# Side-chain replacements in a nanobody against a Paenibacillus LytTR family protein

The starting design is a 120-residue nanobody (VHH) that sits with its CDR2 and CDR3 loops against a LytTR family transcriptional regulator DNA-binding domain-containing protein from Paenibacillus. All structures and binding effects described here are computed, and experiments would be needed to confirm them.

Target sequence: MISVTKELDASLIVIAVNDILFGEYDGSIERIKIHTHARTFYTTGSLIYWTTVLNNSGYNFLKADRYHMINVDNIVKLDSKLRYVYFDEQPTEESVVCKMAYHKFTKVSQELLKLNSRIVLT

Starting nanobody: DVQLVESGGGLVQAGGSLGLSCAASGTISRGYSMGWYRQAPGKQREMVATSFSSGRTYYADSAKGRFTISRDNAKNTVYLQMNSLKPEDTAVYYCNYWFISADGGLVDYWGQGTQVTVSS

The two are predicted to dock like this:
């Protein structure tokens, strides 16, 4: 469980770590966006800090690049054409996606496939 | 640091069998995977079989039905039983050990390799 906010500078709420799909640093608001299937939440700090404390707590987060930490256990599909990481078996236009930087996708996809046997590459 | 020791390679006739083993020692991470890769002369290193930290296994198409990966977590050792060997299986076989470090990076270690030669 971790404490996050629904809006910038709003009251704290508690979410389950297993509900986290990925974290994304947004420099324009100086916050980490915490993406879940339900909605986006917000927290402060660095991605390195959060990745480290979550992994030391028994979770499985890959720091994919400077702006993204991905919960490997929630990944379902990789799309090599779009360079998307999906967390749904049948993604729609409203599904949460993690879009990787172009030059990082090949390395990151190889790492994700090495870490989670259930990921489907398309 | 993790050290890997492969054993079990050698020369075998086509249609024969070999068992490989790889023992990991040193500072063993809590959630690690191990697997076997191979590299034939003039070719790129390729995955053969993987034993994920979850307990699931995965095989390259060339290994399915002939090779079996297994693991002894008490000994931090992975095994590759290779049956129905073909000359095309001739390669150096490498053990690989990997995990996600606390800072979120993938860390891996490689063994020195063991030669498998399948004569026709």
């Amino acid at each position: 469980m971790i404490s996050v906010t629904k809006e910038l500078d709003a009251s704290l709420i508690v979410i389950a770590v297993n509900d986290i799909l990925f974290g994304e640093y947004d420099g324009s608001i100086e916050r980490i966006k915490i993406h879940t299937h339900a909605r986006t939440f917000y927290t402060t700090g660095s991605l390195i800090y959060w990745t480290t404390v979550l992994n030391n707590s028994g979770y499985n987060f890959l720091k994919a690049d400077r702006y993204h930490m991905i919960n490997v256990d929630n990944i379902v599909k990789l799309d090599s054409k779009l360079r998307y990481v999906y967390f749904d078996e049948q993604p729609t236009e409203e599904s949460v996606v993690c879009k990787m930087a172009y030059h990082k996708f090949t390395k990151v996809s190889q790492e994700l496939l090495k870490l989670n046997s259930r990921i489907v590459l398309t | 640091d993790v050290q890997l020791v492969e054993s079990g390679g050698g020369l075998v006739q086509a249609g024969g069998s070999l068992g490989l083993s790889c023992a990991a020692s040193g500072t063993i991470s809590r959630g690690y995977s191990m697997g076997w890769y191979r590299q034939a002369p003039g070719k790129q290193r390729e995955m053969v079989a993987t034993s994920f930290s979850s307990g699931r296994t995965y095989y390259a198409d060339s290994a399915k039905g002939r090779f079996t990966i297994s693991r002894d977590n008490a000994k931090n050792t992975v095994y590759l039983q290779m049956n129905s060997l073909k000359p095309e299986d001739t390669a150096v076989y490498y053990c690989n050990y990997w995990f996600i470090s606390a800072d979120g990076g993938l860390v891996d270690y490689w063994g020195q390799g063991t030669q498998v030669t399948v004569s026709s």

Residues are numbered sequentially along each chain, not by an antibody scheme. In CDR2, binder F52 lies on target residues K114 to S117, and binder R56 rests on S117 and R118. In CDR3, binder N96, W98, L106 and D108 gather around target K114, while binder I100 contacts N60, F61 and L115. The backbone of binder S101, A102 and G104 forms hydrogen bonds with target T52, N55 and K63.

Each round modifies the template, meaning the best design so far.

## Round 1: R56N

R56N comes out ahead of the starting design in the prediction. The binder's arginine lies against target S117 and R118, bringing like charges together, whereas asparagine only grazes these residues. Relief of repulsion from R118 probably outweighs the lost packing. R56N enters the template.

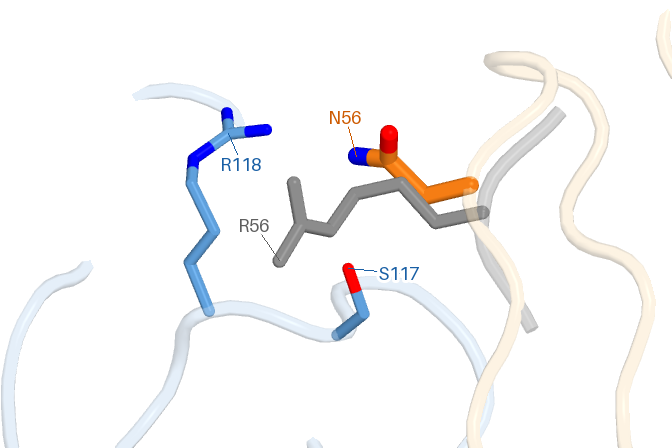
R56N beside target S117 and R118, with the old side chain in gray, the new one in orange and target residues in blue. Dashes in these pictures mark polar contacts in a single prediction; the description keeps to bonds found in a majority of the models.

## Round 2: I100L

With I100L, predicted binding is stronger. Leucine keeps the contacts with target N60 and L115 but touches L62 in place of F61, and binder S101 loses its backbone hydrogen bond to target N55. Moving the side-chain branch one carbon outward may fit this largely hydrophobic patch better. The replacement is kept.

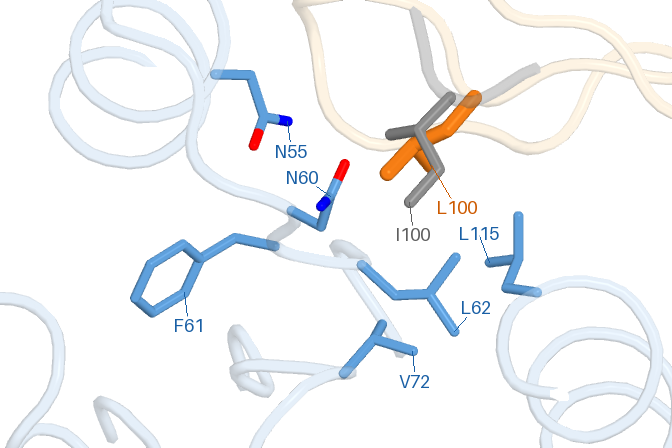
I100L among target N55, N60, F61, L62, V72 and L115.

## Round 3: D108W

D108W is computed to be strongly unfavorable. The binder's aspartate forms a salt bridge with target K114, and the tryptophan variant cannot be placed reliably on the target. The missing negative charge, the bulky ring or both could be responsible. The template keeps D108.

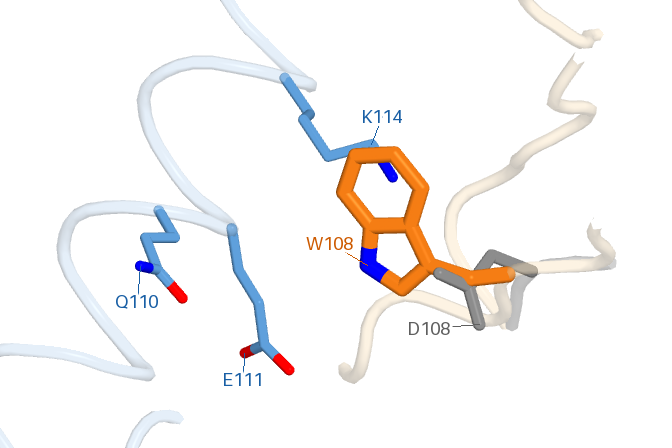
D108W near target Q110, E111 and K114, with the variant superimposed on the template's pose.

## Round 4: R30S, Y58N and D103E

Together, R30S, Y58N and D103E come out ahead in the prediction. Binder Y58 has no persistent target contact, but N58 lies against target S117 and hydrogen-bonds to its backbone. Position 30 in CDR1 makes no consistent contact in either form, and E103, like D103, only brushes target I48, T51, T52 and K63. The bond from binder S101 to target N55 also returns.

The small amide at 58 is a plausible source of the gain, although the combination leaves each contribution unresolved. All three replacements are carried forward.

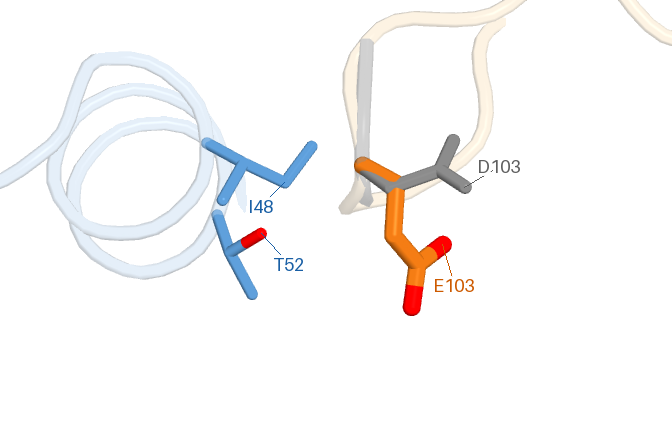
D103E beside target I48 and T52.

## Round 5: N96D

N96D leaves predicted binding about level with the template. A hydrogen bond to target K114 becomes a salt bridge. That lysine already pairs with binder D108, so another carboxylate may gain little more than it costs to remove from water. N96 stays.

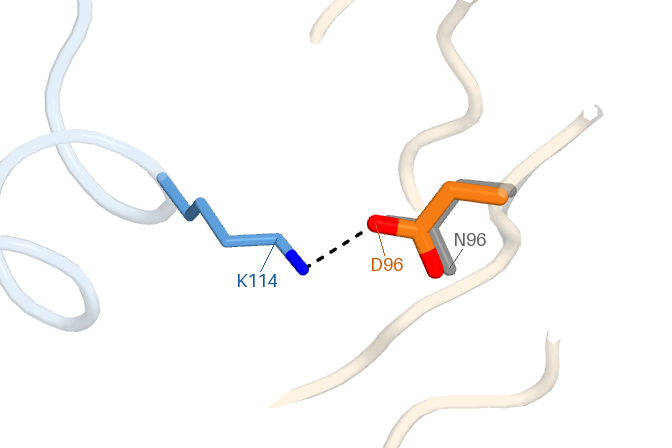
N96D beside target K114.

## Round 6: F52P

Predicted binding is much weaker with F52P. The binder's phenylalanine covers target K114, L115, N116 and S117, while proline scarcely reaches S117. The hydrogen bonds that binder N56 and N58 make to S117 in the template also disappear. Proline removes a broad aromatic surface and may distort CDR2 as well, so F52 is retained.

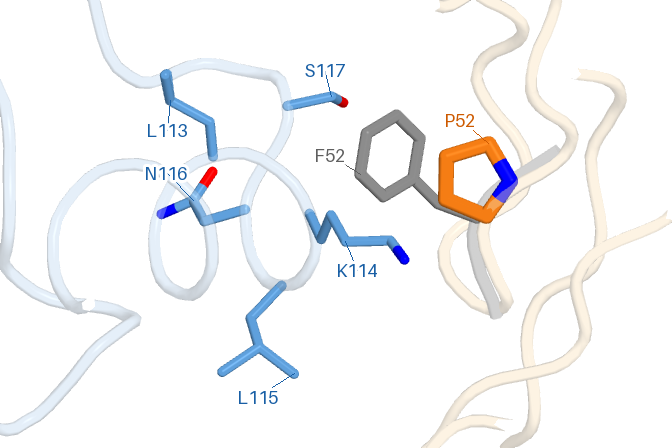
F52P against target residues L113 to S117.

## Round 7: G104K

G104K falls far behind in the prediction and is not kept. The binder's glycine makes a backbone-to-backbone hydrogen bond with target K63, but lysine finds no lasting contact. Binder A102 gains contacts with target T52 and N55, yet binder F52, L100 and S101 lose their links to L115, L62 and N55, respectively. A long side chain, whose charge may also be unwelcome near K63, appears to change how the loop sits.

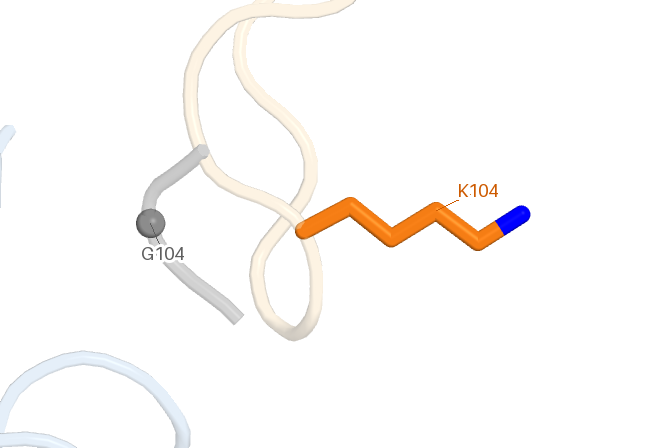
G104K with the template superimposed on the new pose, where no target residue is near enough to draw.

## Round 8: N56S

N56S is computed to be roughly neutral. Binder N56 hydrogen-bonds to target S117, and the shorter serine makes only glancing contact there. That bond therefore seems to contribute little, which fits the idea that R56N helps mainly by removing a positive charge. The template is unchanged.

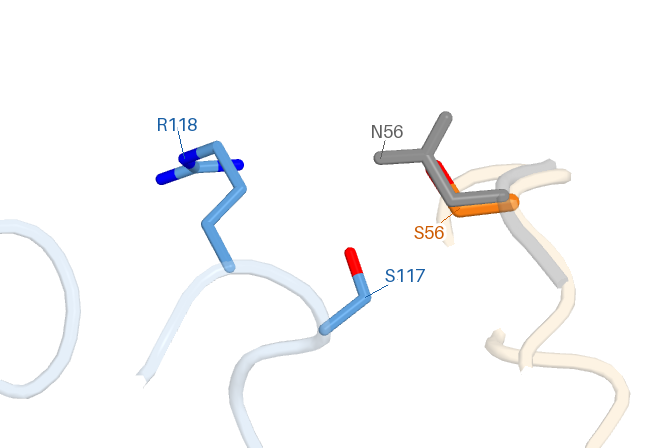
N56S beside target S117 and R118.

## Round 9: L100I

L100I, which restores the starting residue, is computed to be highly unfavorable. The side chain again touches target F61 in place of L62, while keeping N60 and L115. The direction agrees with round 2 and suggests that shape matters even between isomers. The contacts do not explain why the effect is larger in this template. L100 stays.

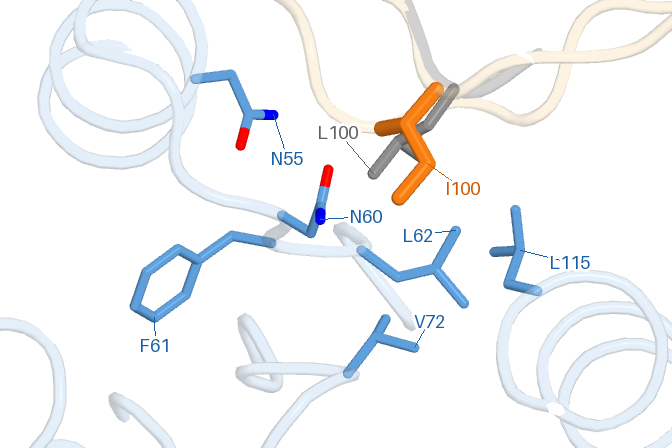
L100I among target N55, N60, F61, L62, V72 and L115.

## Round 10: F52Y, L100D and D108F

The combination of F52Y, L100D and D108F comes out far behind in the prediction, with no dependable binding arrangement. It adds a hydroxyl to the ring lying on target K114 to S117, puts a charge where leucine meets target L62 and L115, and removes the salt bridge to K114. The latter two changes look chemically costly, but their effects cannot be separated. None is adopted.

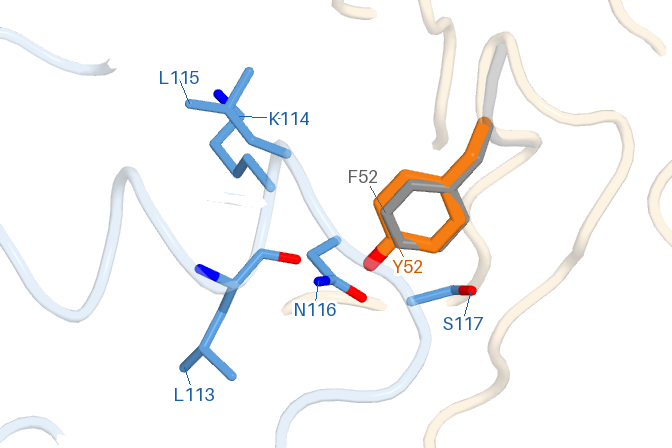
F52Y near target residues L113 to S117, with the variant overlaid on the template's pose.

## Round 11: G104L

G104L makes predicted binding much weaker. The backbone bond to target K63 is lost, leucine gains no stable contact, and binder S101 and A102 both lose their hydrogen bonds to target N55. Because neutral leucine fares poorly too, charge alone is unlikely to explain the lysine result. The loop probably needs glycine's small size or backbone freedom, and G104 remains.

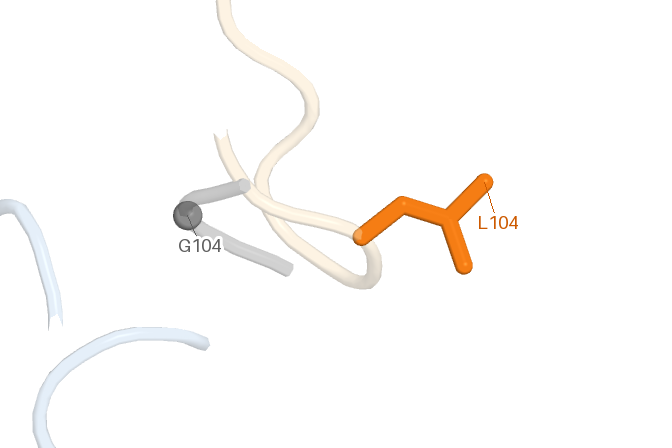
G104L with the template overlaid on the new pose and no target residue within drawing range.

## Round 12: A102D

A102D is computed to be unfavorable. In the template, the alanine backbone hydrogen-bonds to target N55. Aspartate preserves this bond, adds a backbone bond with target T52 and rests against target N56. These extra contacts do not account for the decline, though partly burying an unpaired charge is a possible cause. The template keeps A102.

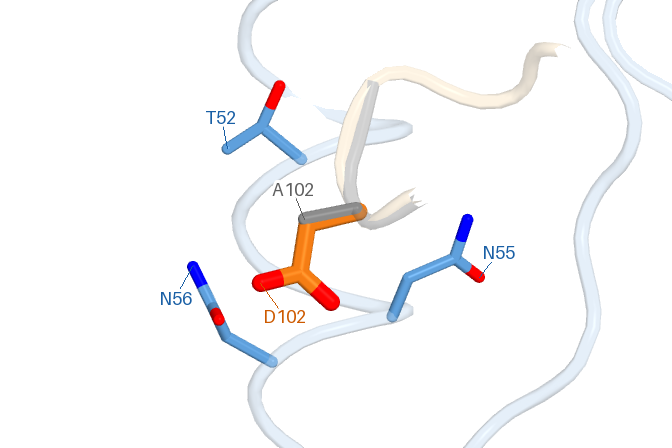
A102D beside target T52, N55 and N56.

## Round 13: S101I

With S101I, the design lands far behind in the prediction. Binder S101 bonds to target N55 through its backbone, which isoleucine could do in principle, yet the variant has no reliable placement. A bulky, branched side chain may crowd the loop or alter its shape. Serine is retained.

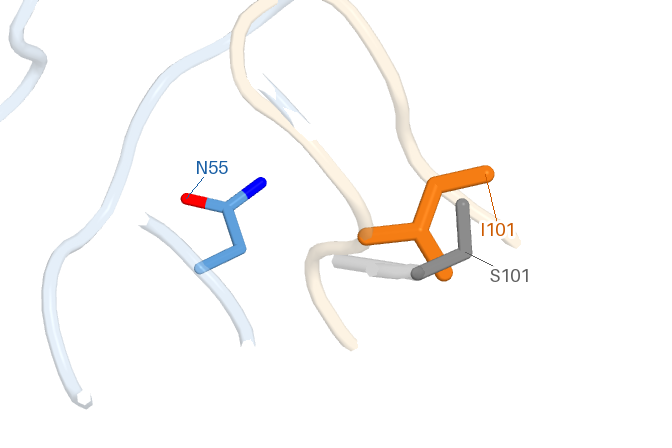
S101I near target N55, with the variant superimposed on the template's pose.

## Round 14: S101D, E103L and G104D

Predicted binding is far weaker when S101D, E103L and G104D are combined, and the binder's position becomes uncertain. In the template, E103 touches the target only lightly, while S101 and G104 make backbone bonds to target N55 and K63. Losing the glycine could be enough, given rounds 7 and 11, but no replacement is isolated here. All are discarded.

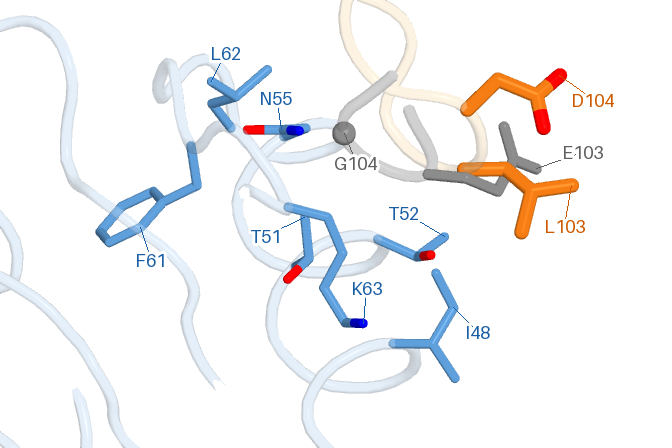
G104D and E103L near target I48, T51, T52, N55 and F61 to K63, with the variant overlaid on the template's pose.

## Round 15: D108W

D108W, now made in the template that includes the round 4 replacements, again comes out far behind in the prediction. The salt bridge to target K114 is removed and no trustworthy complex emerges. The added CDR2 contact with target S117 apparently cannot compensate, and D108 stays.

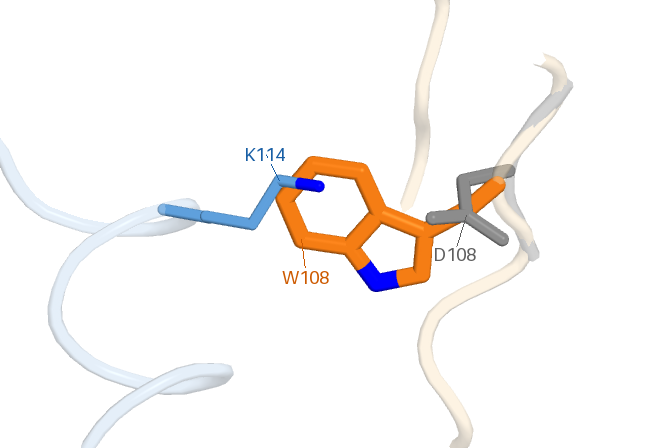
D108W near target K114, with the variant superimposed on the template's pose.

## Round 16: N58S, W98E and E103Q

N58S, W98E and E103Q are jointly computed to be very unfavorable, leaving no well-defined pose. In the template, binder N58 and W98 lie against target S117 and K114, respectively, and hydrogen-bond to their backbones, while binder E103 is peripheral. Loss of the large tryptophan ring is a reasonable suspect, although it is not tested alone. The template is unchanged.

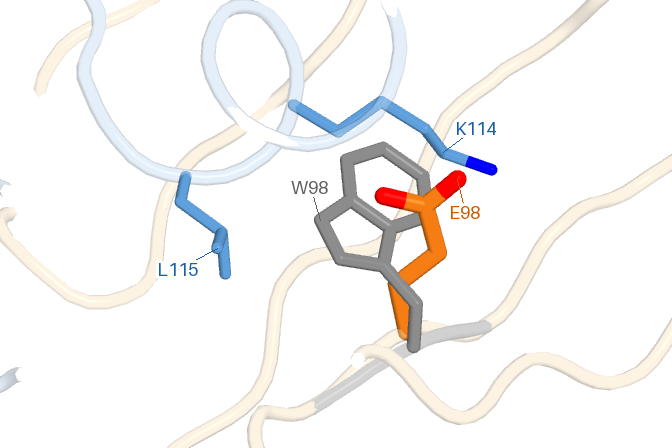
W98E near target K114 and L115, with the variant overlaid on the template's pose.

## The design with R30S, R56N, Y58N, I100L and D103E

The best design overall is the template formed in round 4. Its predicted binding is much stronger than that of the starting nanobody, and its interface is modelled with confidence.

Final nanobody: DVQLVESGGGLVQAGGSLGLSCAASGTISSGYSMGWYRQAPGKQREMVATSFSSGNTNYADSAKGRFTISRDNAKNTVYLQMNSLKPEDTAVYYCNYWFLSAEGGLVDYWGQGTQVTVSS

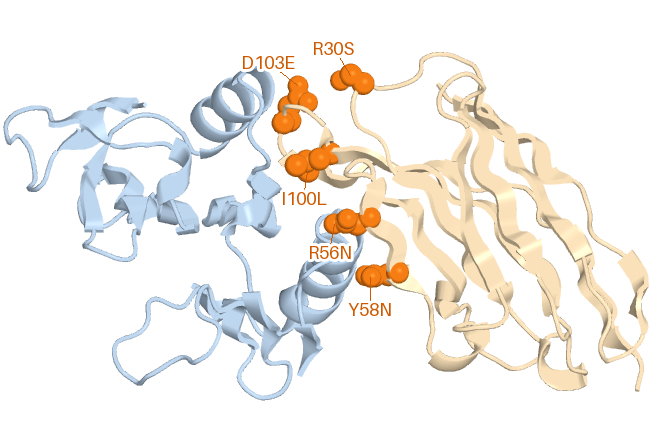
The whole final complex, with the target in pale blue, the binder in pale orange and side chains that differ from the start as orange spheres.

The predictions favor a binder that surrounds target K114 and L115 with aromatic and aliphatic side chains, here F52, W98, L100 and L106, and offers K114 an acidic partner at 108. Single replacements support phenylalanine over proline at 52, leucine over isoleucine at 100 and aspartate over tryptophan at 108. The case for W98 and L106 rests mainly on their contacts. Binder position 96 accepts either asparagine or aspartate.

Near target S117 and R118, the predictions favor small, neutral polar residues: asparagine or serine at binder 56 and, less certainly, asparagine at 58. Where CDR3 meets target N55 and K63 through its backbone, they favor the small residues S101, A102 and G104. They argue against a positive charge at binder 56, a negative charge at 102, and added bulk at 101 or 104.